The target is serine acetyltransferase, the enzyme that carries out the first step in making cysteine from serine.

Target sequence: MISNIKDLREFLREDRDALRVKFTFKNVIFNNIWKFQRNLRYVEYLTNTNSKFLLYFFKFRLNRLGIKLGFSIPPNVFDKGLSIAHYGTIVVNKNARIGKNCRLHICVNIGADYNQPLLAPHIGDNCYIGPGAKIFGGVKIADNIKIGANAVVNKSFFESDKTLVGVPARAL

The site is mostly helical. It mixes basic residues (R9, R13, K26, K35, R38, R61, R64) with aromatic and aliphatic ones, including F23, F25, V28, W34, Y42, F57 and F58. The binder is a 64-residue miniprotein that meets this surface mainly through its second and fourth helices.

Starting binder sequence: SKFFKNMSEEEYEILIDAIEAMLEFMYKNGFSKKTIEDFLKIFAKDAGMTLEELEELVEEVLEQ

Predicted starting complex, target first:
């Protein structure tokens, strides 16, 4: 969670490194995925520090970037080192929690339980979420999991270092 | 500028994003091009931006 300026700088650096984006003026201005991720972290920082005036401006900018890229990603869901692979539809529930160093593809839904909307996925560190994956409900996913393309994850997987595939997903 | 030489990469990113967000707000709310340019000149000078960087930032804001 970003609760001070030191945390904000760390999250920005870890996200940039995960994206493998070089520090240049042109990348700061024109790399839209990195711009979205930086603005996501600003909104997290401002939300967590109750800085309401600036929060208004950065929430507005985050929403516009989100619409442009197809991203519906709330603050305080993803830990540091987030790497979004491509523009395209991503929808994530605000109650989801995903650990460090997530590699996230597009056409992904991370949703709450339909009957219990406060229950959303908790996903560990160093996970890969493949394109088209659907992960929903109060499921818990271990560290170092690879979720395969179009996998539908509707139950928990507690064993690390597995690949989840299929509808419904099974560990390989 | 001395500001840039003493900034971390992340502080530079934050500064540029803050300037861009402010300019986007001004543009979307009907501020004149002259007012936007005058505002930008004040902050860009203090931040140590080159004229080329200033021009690219203005172009990105106006392209939206």
């Amino acid at each position: 969670m970003i609760s001070n300026i030191k945390d904000l700088r760390e999250f920005l650096r870890e996200d940039r490194d995960a994206l493998r984006v070089k520090f240049t003026f042109k990348n700061v201005i024109f790399n839209n995925i990195w711009k979205f991720q930086r603005n996501l972290r600003y909104v997290e920082y401002l939300t967590n520090t109750n800085s309401k005036f600036l929060l208004y401006f950065f929430k507005f900018r985050l929403n516009r970037l989100g619409i442009k890229l197809g991203f519906s990603i709330p603050p305080n869901v993803f830990d540091k080192g987030l790497s979004i692979a491509h523009y395209g539809t991503i929808v994530v529930n605000k109650n989801a929690r995903i650990g460090k160093n997530c590699r996230l593809h597009i056409c992904v839904n991370i949703g709450a339980d339909y009957n219990q909307p406060l229950l959303a996925p908790h996903i560990g560190d160093n996970c890969y979420i493949g394109p088209g994956a659907k992960i929903f409900g109060g499921v818990k996913i271990a560290d170092n999991i690879k979720i395969g393309a179009n996998a539908v994850v509707n139950k928990s997987f507690f064993e690390s270092d597995k690949t989840l595939v299929g509808v419904p997903a099974r560990a390989l | 500028s001395k500001f840039f030489k003493n900034m971390s990469e992340e502080e530079y990113e934050i500064l540029i994003d803050a300037i861009e967000a402010m300019l986007e707000f001004m543009y979307k709310n009907g501020f004149s091009k002259k007012t936007i340019e005058d505002f930008l000149k004040i902050f860009a000078k203090d931040a140590g931006m080159t004229l080329e960087e200033l021009e690219e930032l203005v172009e990105e804001v106006l392209e939206q």

Every structure and effect on binding described here is computed, not measured. Mutations always refer to the binder, and each variant is built on and compared with the working design, the best one up to that point.

## Variant 1: E13R

Binder E13, in helix 2, forms a salt bridge with target R16 and rests against F23, W34 and R38. What does reversing its charge with E13R do?

Prediction: The variant is expected to be a much weaker binder, and it finds no reliable position on the target. Arginine probably replaces attraction to target R16 and R38 with repulsion.

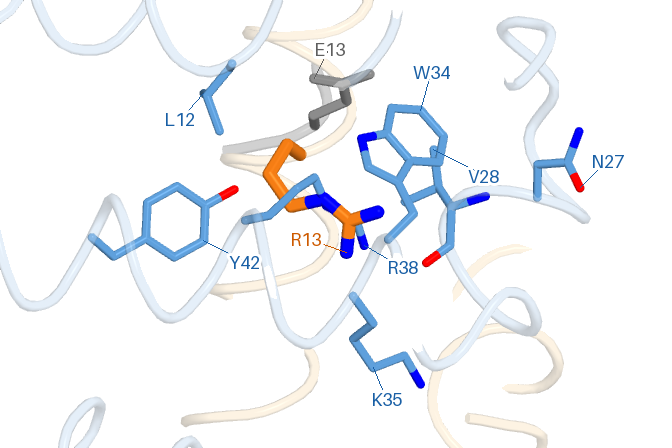
E13R laid onto the earlier design's pose near target W34, R38 and Y42, with the old side chain gray, the new one orange and target residues blue. Only one of the repeated predictions is pictured each time, with dashes for its possible hydrogen bonds; only those that persist from model to model count as bonds in the text.

## Variant 2: E10Y/D17R

Binder E10 pairs with target R13 and R16, while D17 pairs with target R38 and R61 and hydrogen-bonds to Y42. How does E10Y/D17R fare?

Prediction: The pair is expected to hurt badly. No dependable complex emerges, plausibly because two acids are lost and a positive charge now faces arginines.

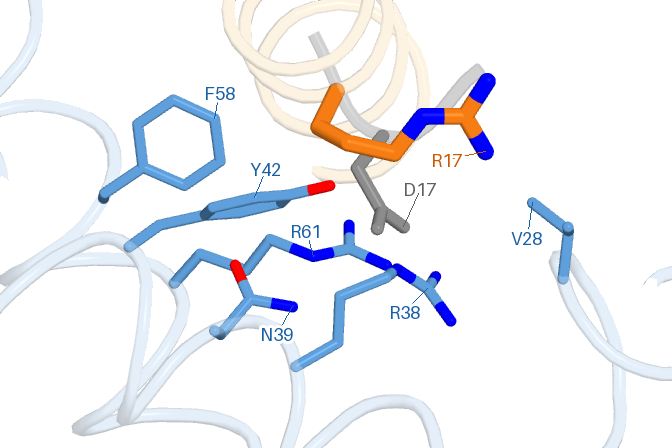
D17R among target R38, Y42, F58 and R61.

## Variant 3: D17P/E24I

Binder D17 and E24 both form salt bridges with target R61, and D17 also engages R38 and Y42. What follows from D17P/E24I?

Prediction: Much weaker binding is expected, with the binder's placement left uncertain. Both acids are gone and proline may distort helix 2, though these effects cannot be separated.

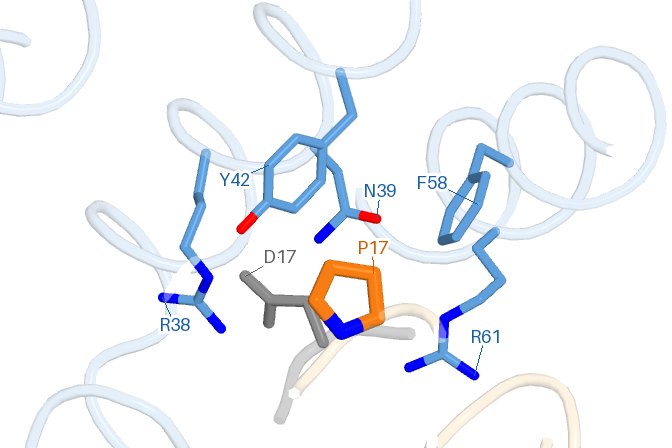
D17P beside target R38, Y42 and R61.

## Variant 4: E13M/A18T

Binder E13 pairs with target R16 amid F23, W34 and R38, and A18 only grazes target F58. What is the effect of E13M/A18T?

Prediction: This is expected to be a much stronger binder, and it becomes the working design. M13 nestles among target L12, F23, V28, W34 and R38, while T18 meets F58. Methionine may suit this largely nonpolar pocket better than a charge does, but either mutation could contribute.

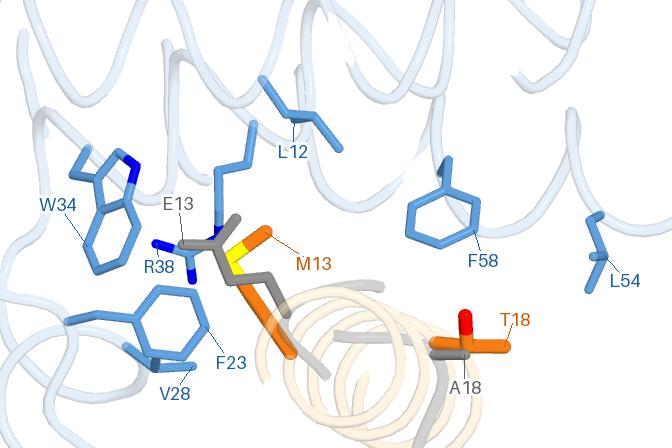
E13M and A18T with target F23, V28, W34, R38 and F58.

## Variant 5: E20I

Binder E20 forms salt bridges with target K35 and R61. Does E20I help or hurt?

Prediction: It is expected to help, and is carried forward. I20 lies along target R61, and binder D17 regains a salt bridge to R61 that had lapsed in variant 4. Isoleucine may cover the arginine's hydrocarbon stem while leaving its charged tip to neighboring acids.

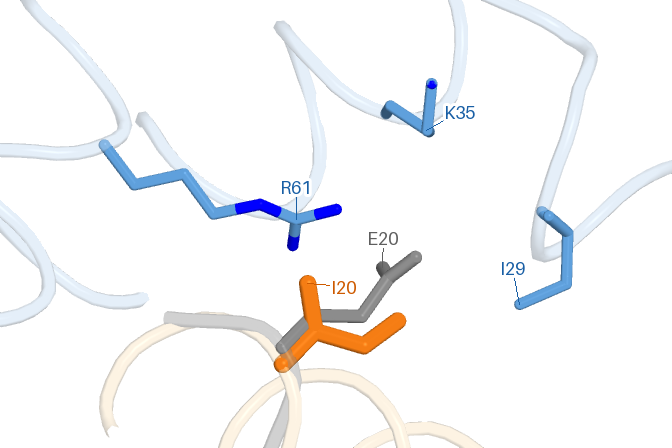
E20I near target I29, K35 and R61.

## Variant 6: M13W/E24W/E52Y/E53Y

Binder M13 occupies the pocket by target W34, and E24 pairs with R61. In helix 4, E52 pairs with target K26 and E53 touches target F25. What happens with M13W/E24W/E52Y/E53Y?

Prediction: A much weaker binder is expected. All the new rings find contacts, but the salt bridges of E24 and E52 vanish, and binder T18, I20 and M22 lose touch with target F58, R61 and F57. The added bulk may unseat helix 2.

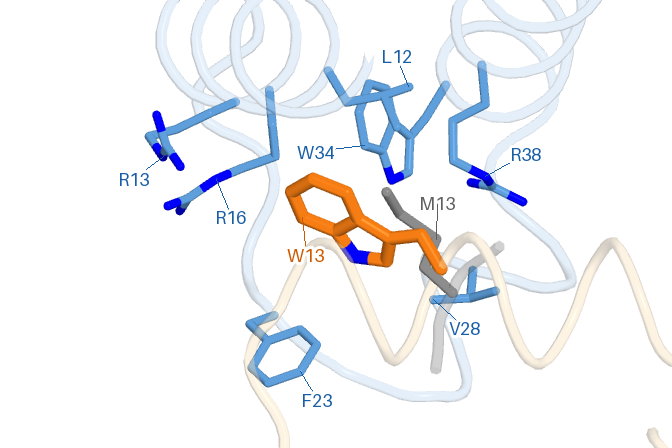
M13W surrounded by target L12, R16, F23, W34 and R38.

## Variant 7: A21V

Binder A21 sits against target F57, F58 and R61. What does the slightly larger side chain of A21V do?

Prediction: It is expected to hurt greatly. Valine touches the same residues, but binder T18 comes away from target F58, and M13 from L12. The helix probably lies too close to the target here to fit a branched side chain.

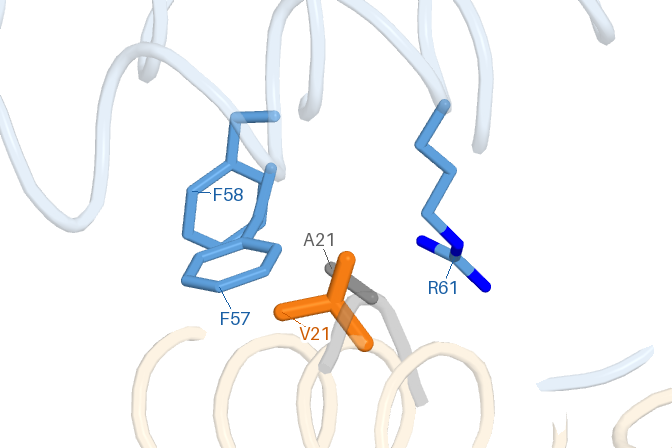
A21V against target F57, F58 and R61.

## Variant 8: A21V/F25Y

Binder F25 contacts target F57 and F60, one turn beyond where A21 meets F57, F58 and R61. How does A21V/F25Y compare with the working design?

Prediction: The variant is expected to be a weaker binder. Y25 touches target F57, while binder T18 and I20 lose their packing. The setback is smaller than with A21V alone, suggesting that tyrosine offsets some of it.

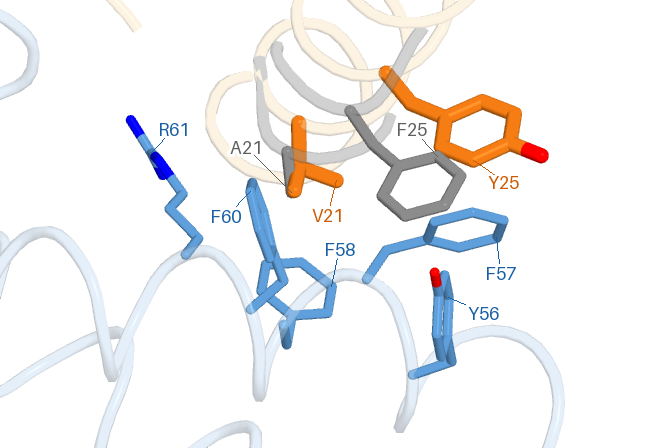
A21V and F25Y with target Y56, F57, F58, F60 and R61.

## Variant 9: E10R/M13K/I16M/E60D

Binder E10 pairs with target R13, M13 fills the pocket by W34, I16 skims target F25, V28 and I29, and E60 pairs with K35 and R61. What comes of E10R/M13K/I16M/E60D?

Prediction: Together they are expected to hurt severely, leaving no trustworthy bound arrangement. As in variants 1 and 2, new positive charges face target arginines, so repulsion is a likely cause.

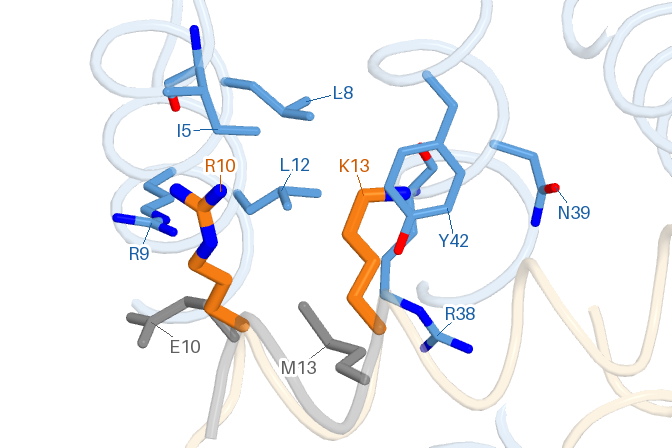
M13K and E10R laid onto the earlier design's pose near target R9, L12, R38 and Y42.

## Variant 10: S8D/Y12W/F25Y/M49L

Binder S8 has no lasting contact, and Y12 only brushes target F23 and F25. Binder F25 meets target F57 and F60, and loop residue M49 meets target F25. What does S8D/Y12W/F25Y/M49L bring?

Prediction: A stronger binder is expected, and all four mutations enter the working design. D8 forms a salt bridge with target R9, and Y25 hydrogen-bonds to target Y56 while keeping the aromatic packing. L49 still touches target F25, and W12 has no regular partner. The new polar contacts are plausible sources of the gain, though neither is isolated.

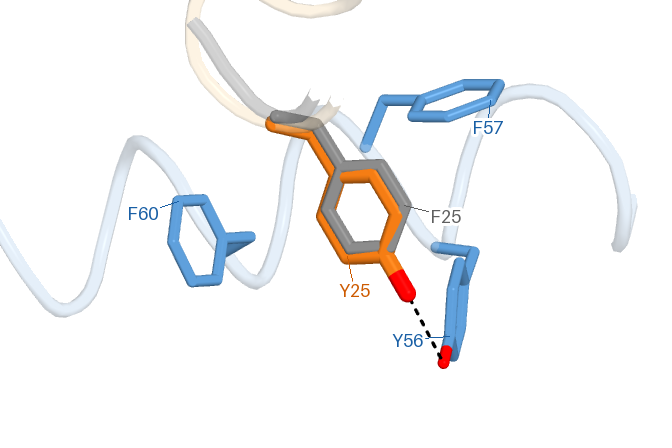
F25Y beside target Y56, F57 and F60.

## Variant 11: M13E/I16M/T18L/L57V

Binder M13 contacts target F23, V28, W34 and R38, and I16 grazes V28 and I29. T18 and L57 rest on target F58 and F25, respectively. How does M13E/I16M/T18L/L57V fare?

Prediction: The combination is expected to hurt. E13 pairs with target R16 and R38, L18 and V57 retain their partners, and M16 makes little contact. Burying a charge may cost more than it returns, and salt bridges from helix 4 to target K26 and R61 are also lost.

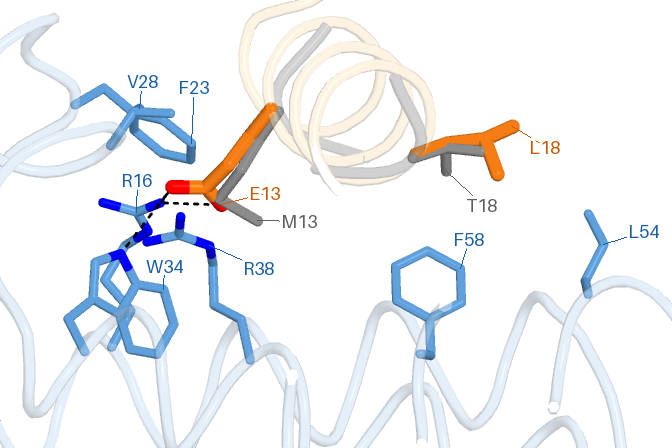
M13E and T18L with target R16, W34, R38 and F58.

## Variant 12: A21V

Binder A21 still faces target F57, F58 and R61. What does A21V do now that the working design includes Y25?

Prediction: Weaker binding is again expected. Valine keeps alanine's neighbors, but binder T18, I20 and Y25 separate from target F58, R61 and F60. This fits the idea that valine props the helix away from the surface.

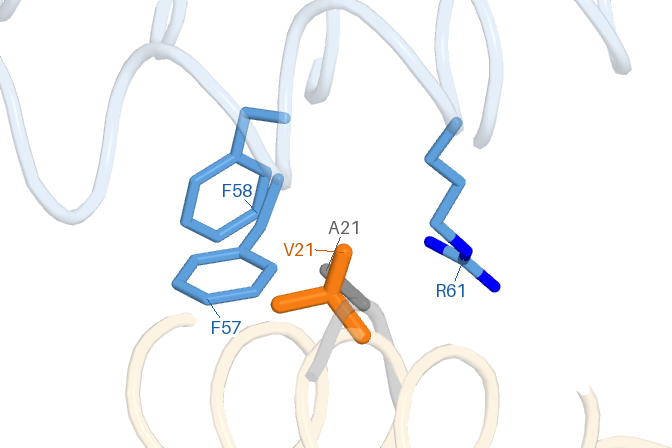
A21V next to target F57, F58 and R61.

## Variant 13: E56F

Binder E56, in helix 4, touches target F25 and F30 and pairs with K26. Does E56F change the picture?

Prediction: Binding is expected to stay about the same, so the mutation is not kept. The ring contacts target F25, K26, I29 and F30, but K26 loses its salt bridges to binder positions 52 and 56. Packing gained may balance charge pairing lost.

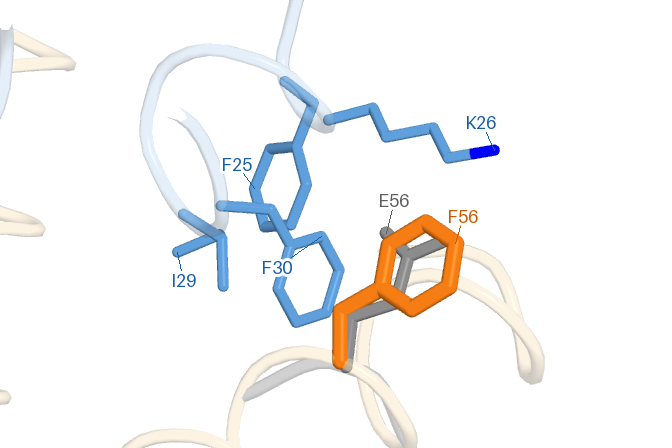
E56F among target F25, K26, I29 and F30.

## Variant 14: M13E/A21V

Binder M13 lies among target F23, V28, W34 and R38, and A21 against F57, F58 and R61. What is the result of M13E/A21V?

Prediction: This is expected to be a much weaker binder. E13 pairs with target R16, but V21 loses touch with R61, and the packing of binder T18 and I20 is lost. Penalties at separate points on helix 2 probably add up.

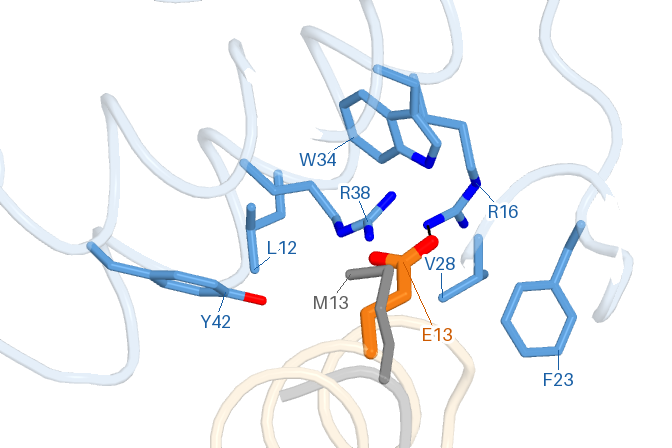
M13E near target R16, F23, W34, R38 and Y42.

## Variant 15: E9D/I20V/Y25H/E56M

Binder E9 touches target F23, I20 touches R61, Y25 hydrogen-bonds to target Y56, and E56 pairs with K26. What about E9D/I20V/Y25H/E56M?

Prediction: Little change in binding is expected, and the working design stands. D9, V20 and H25 preserve the earlier contacts, hydrogen bond included, while M56 trades a salt bridge for packing. The replacements seem able to do similar jobs.

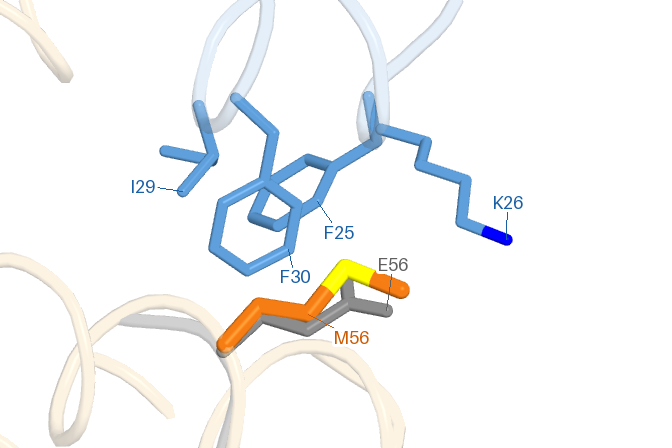
E56M with target F25, K26, I29 and F30.

## Variant 16: M13E

Binder M13 is enclosed by target F23, V28, W34 and R38. What happens when M13E alone restores the starting residue?

Prediction: The reversal is expected to hurt, even though E13 gains a salt bridge to target R16 and a hydrogen bond to W34. This isolates a benefit of methionine. The likely reason is that those bonds do not repay the cost of stripping water from glutamate.

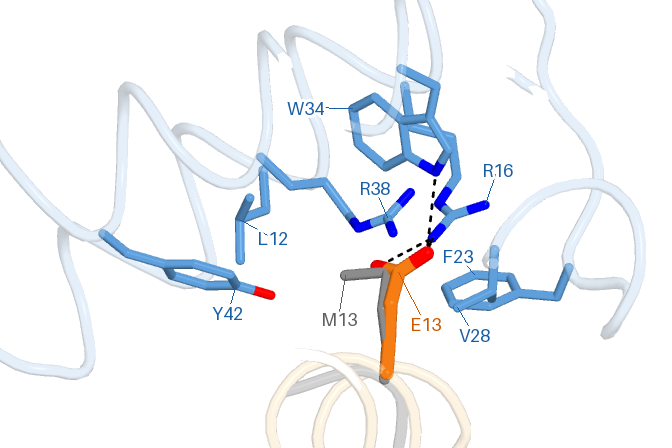
M13E amid target R16, F23, V28, W34 and R38.

## Variant 17: E11D/I20Y

Binder E11 pairs with target R9, and I20 lies along target R61. How does E11D/I20Y turn out?

Prediction: A much weaker binder is expected. Both positions keep their partners, but binder E10 and E24 lose packing against target R9 and R61, and E52 loses its bridge to K26. Tyrosine may crowd R61, although the contacts do not clearly explain so large a drop.

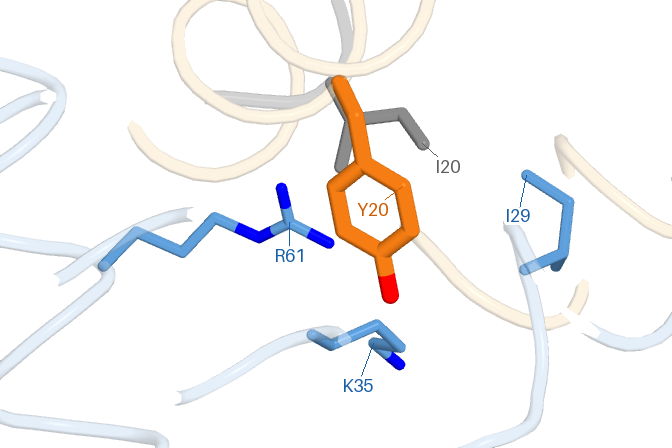
I20Y beside target I29, K35 and R61.

## Variant 18: F3Y/K28R

Binder F3, in helix 1, has no consistent target contact, while K28 touches target F60 close to the like-charged R64. What does F3Y/K28R do?

Prediction: It is expected to make no real difference, and is not adopted. Y3 remains unengaged, and R28 keeps both the packing and the nearby positive charge, which probably explains the tie.

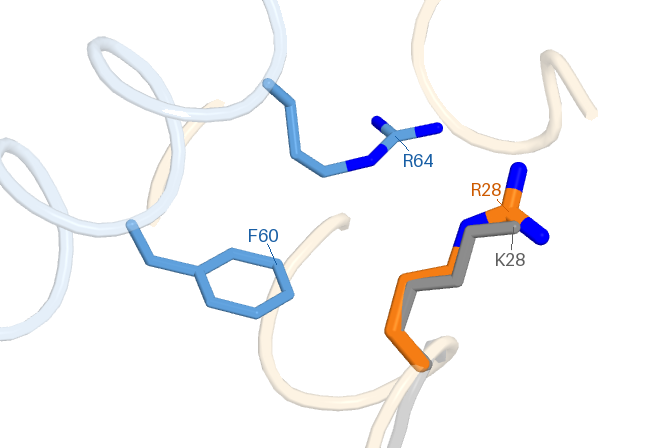
K28R near target F60 and R64.

## Variant 19: E9D/E10Q/I16L/E59D

Binder E9 touches target F23, E10 pairs with R9 and R13, I16 skims V28 and I29, and E59 meets F30. What is the effect of E9D/E10Q/I16L/E59D?

Prediction: Binding is expected to be roughly unchanged, so the working design stays. D9 keeps target F23, Q10 hydrogen-bonds to R9, L16 reaches target F25, and D59 loses contact. The new contacts may compensate for the lost salt bridges.

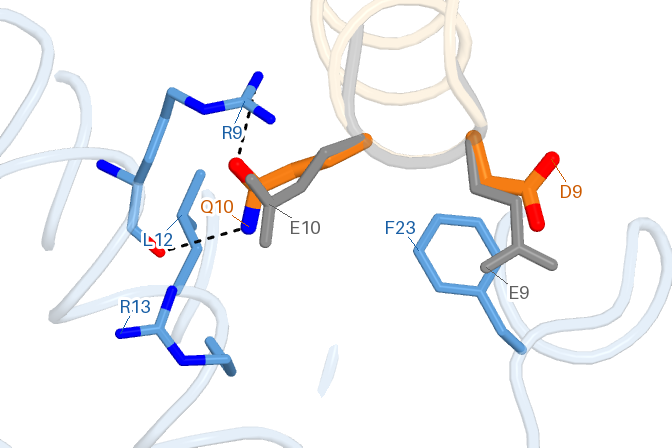
E10Q and E9D with target R9, L12, R13 and F23.

## The final design

The best design overall is variant 10, which carries S8D/Y12W/E13M/A18T/E20I/F25Y/M49L and is expected to be a much stronger binder than the starting design. Its interface is predicted with confidence.

Final binder sequence: SKFFKNMDEEEWMILIDTIIAMLEYMYKNGFSKKTIEDFLKIFAKDAGLTLEELEELVEEVLEQ

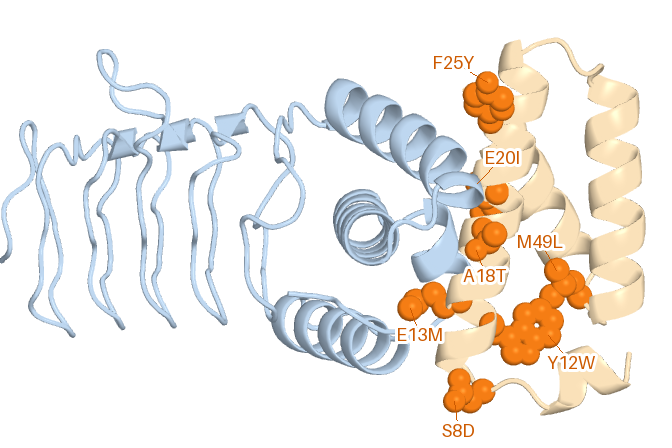
The whole final complex, with the target pale blue, the binder pale orange and side chains that differ from the start as orange spheres.

## What this target wants

The predictions favor an acidic binder with well-fitted nonpolar side chains along helix 2. Binder D8, E10 and E11 face target R9 and R13, while D17 and E24 engage R38 and R61. Yet a possible salt bridge does not always call for an acid: methionine is preferred to glutamate at binder position 13, in the pocket by target W34, as is isoleucine at position 20, along R61.

Binder position 21 does better with alanine than valine against target F57 and F58. Position 25 appears to suit a ring that can hydrogen-bond to target Y56, such as tyrosine or histidine. Helix 4 covers target F25, K26, I29 and F30, and accepts either an acid or a hydrophobic residue at position 56.

The predictions disfavor a positive charge at binder position 13 and extra bulk at 21. Positive charges at 10 or 17, proline at 17, and large aromatics at 13 or 20 also look risky, although these appear only alongside other mutations.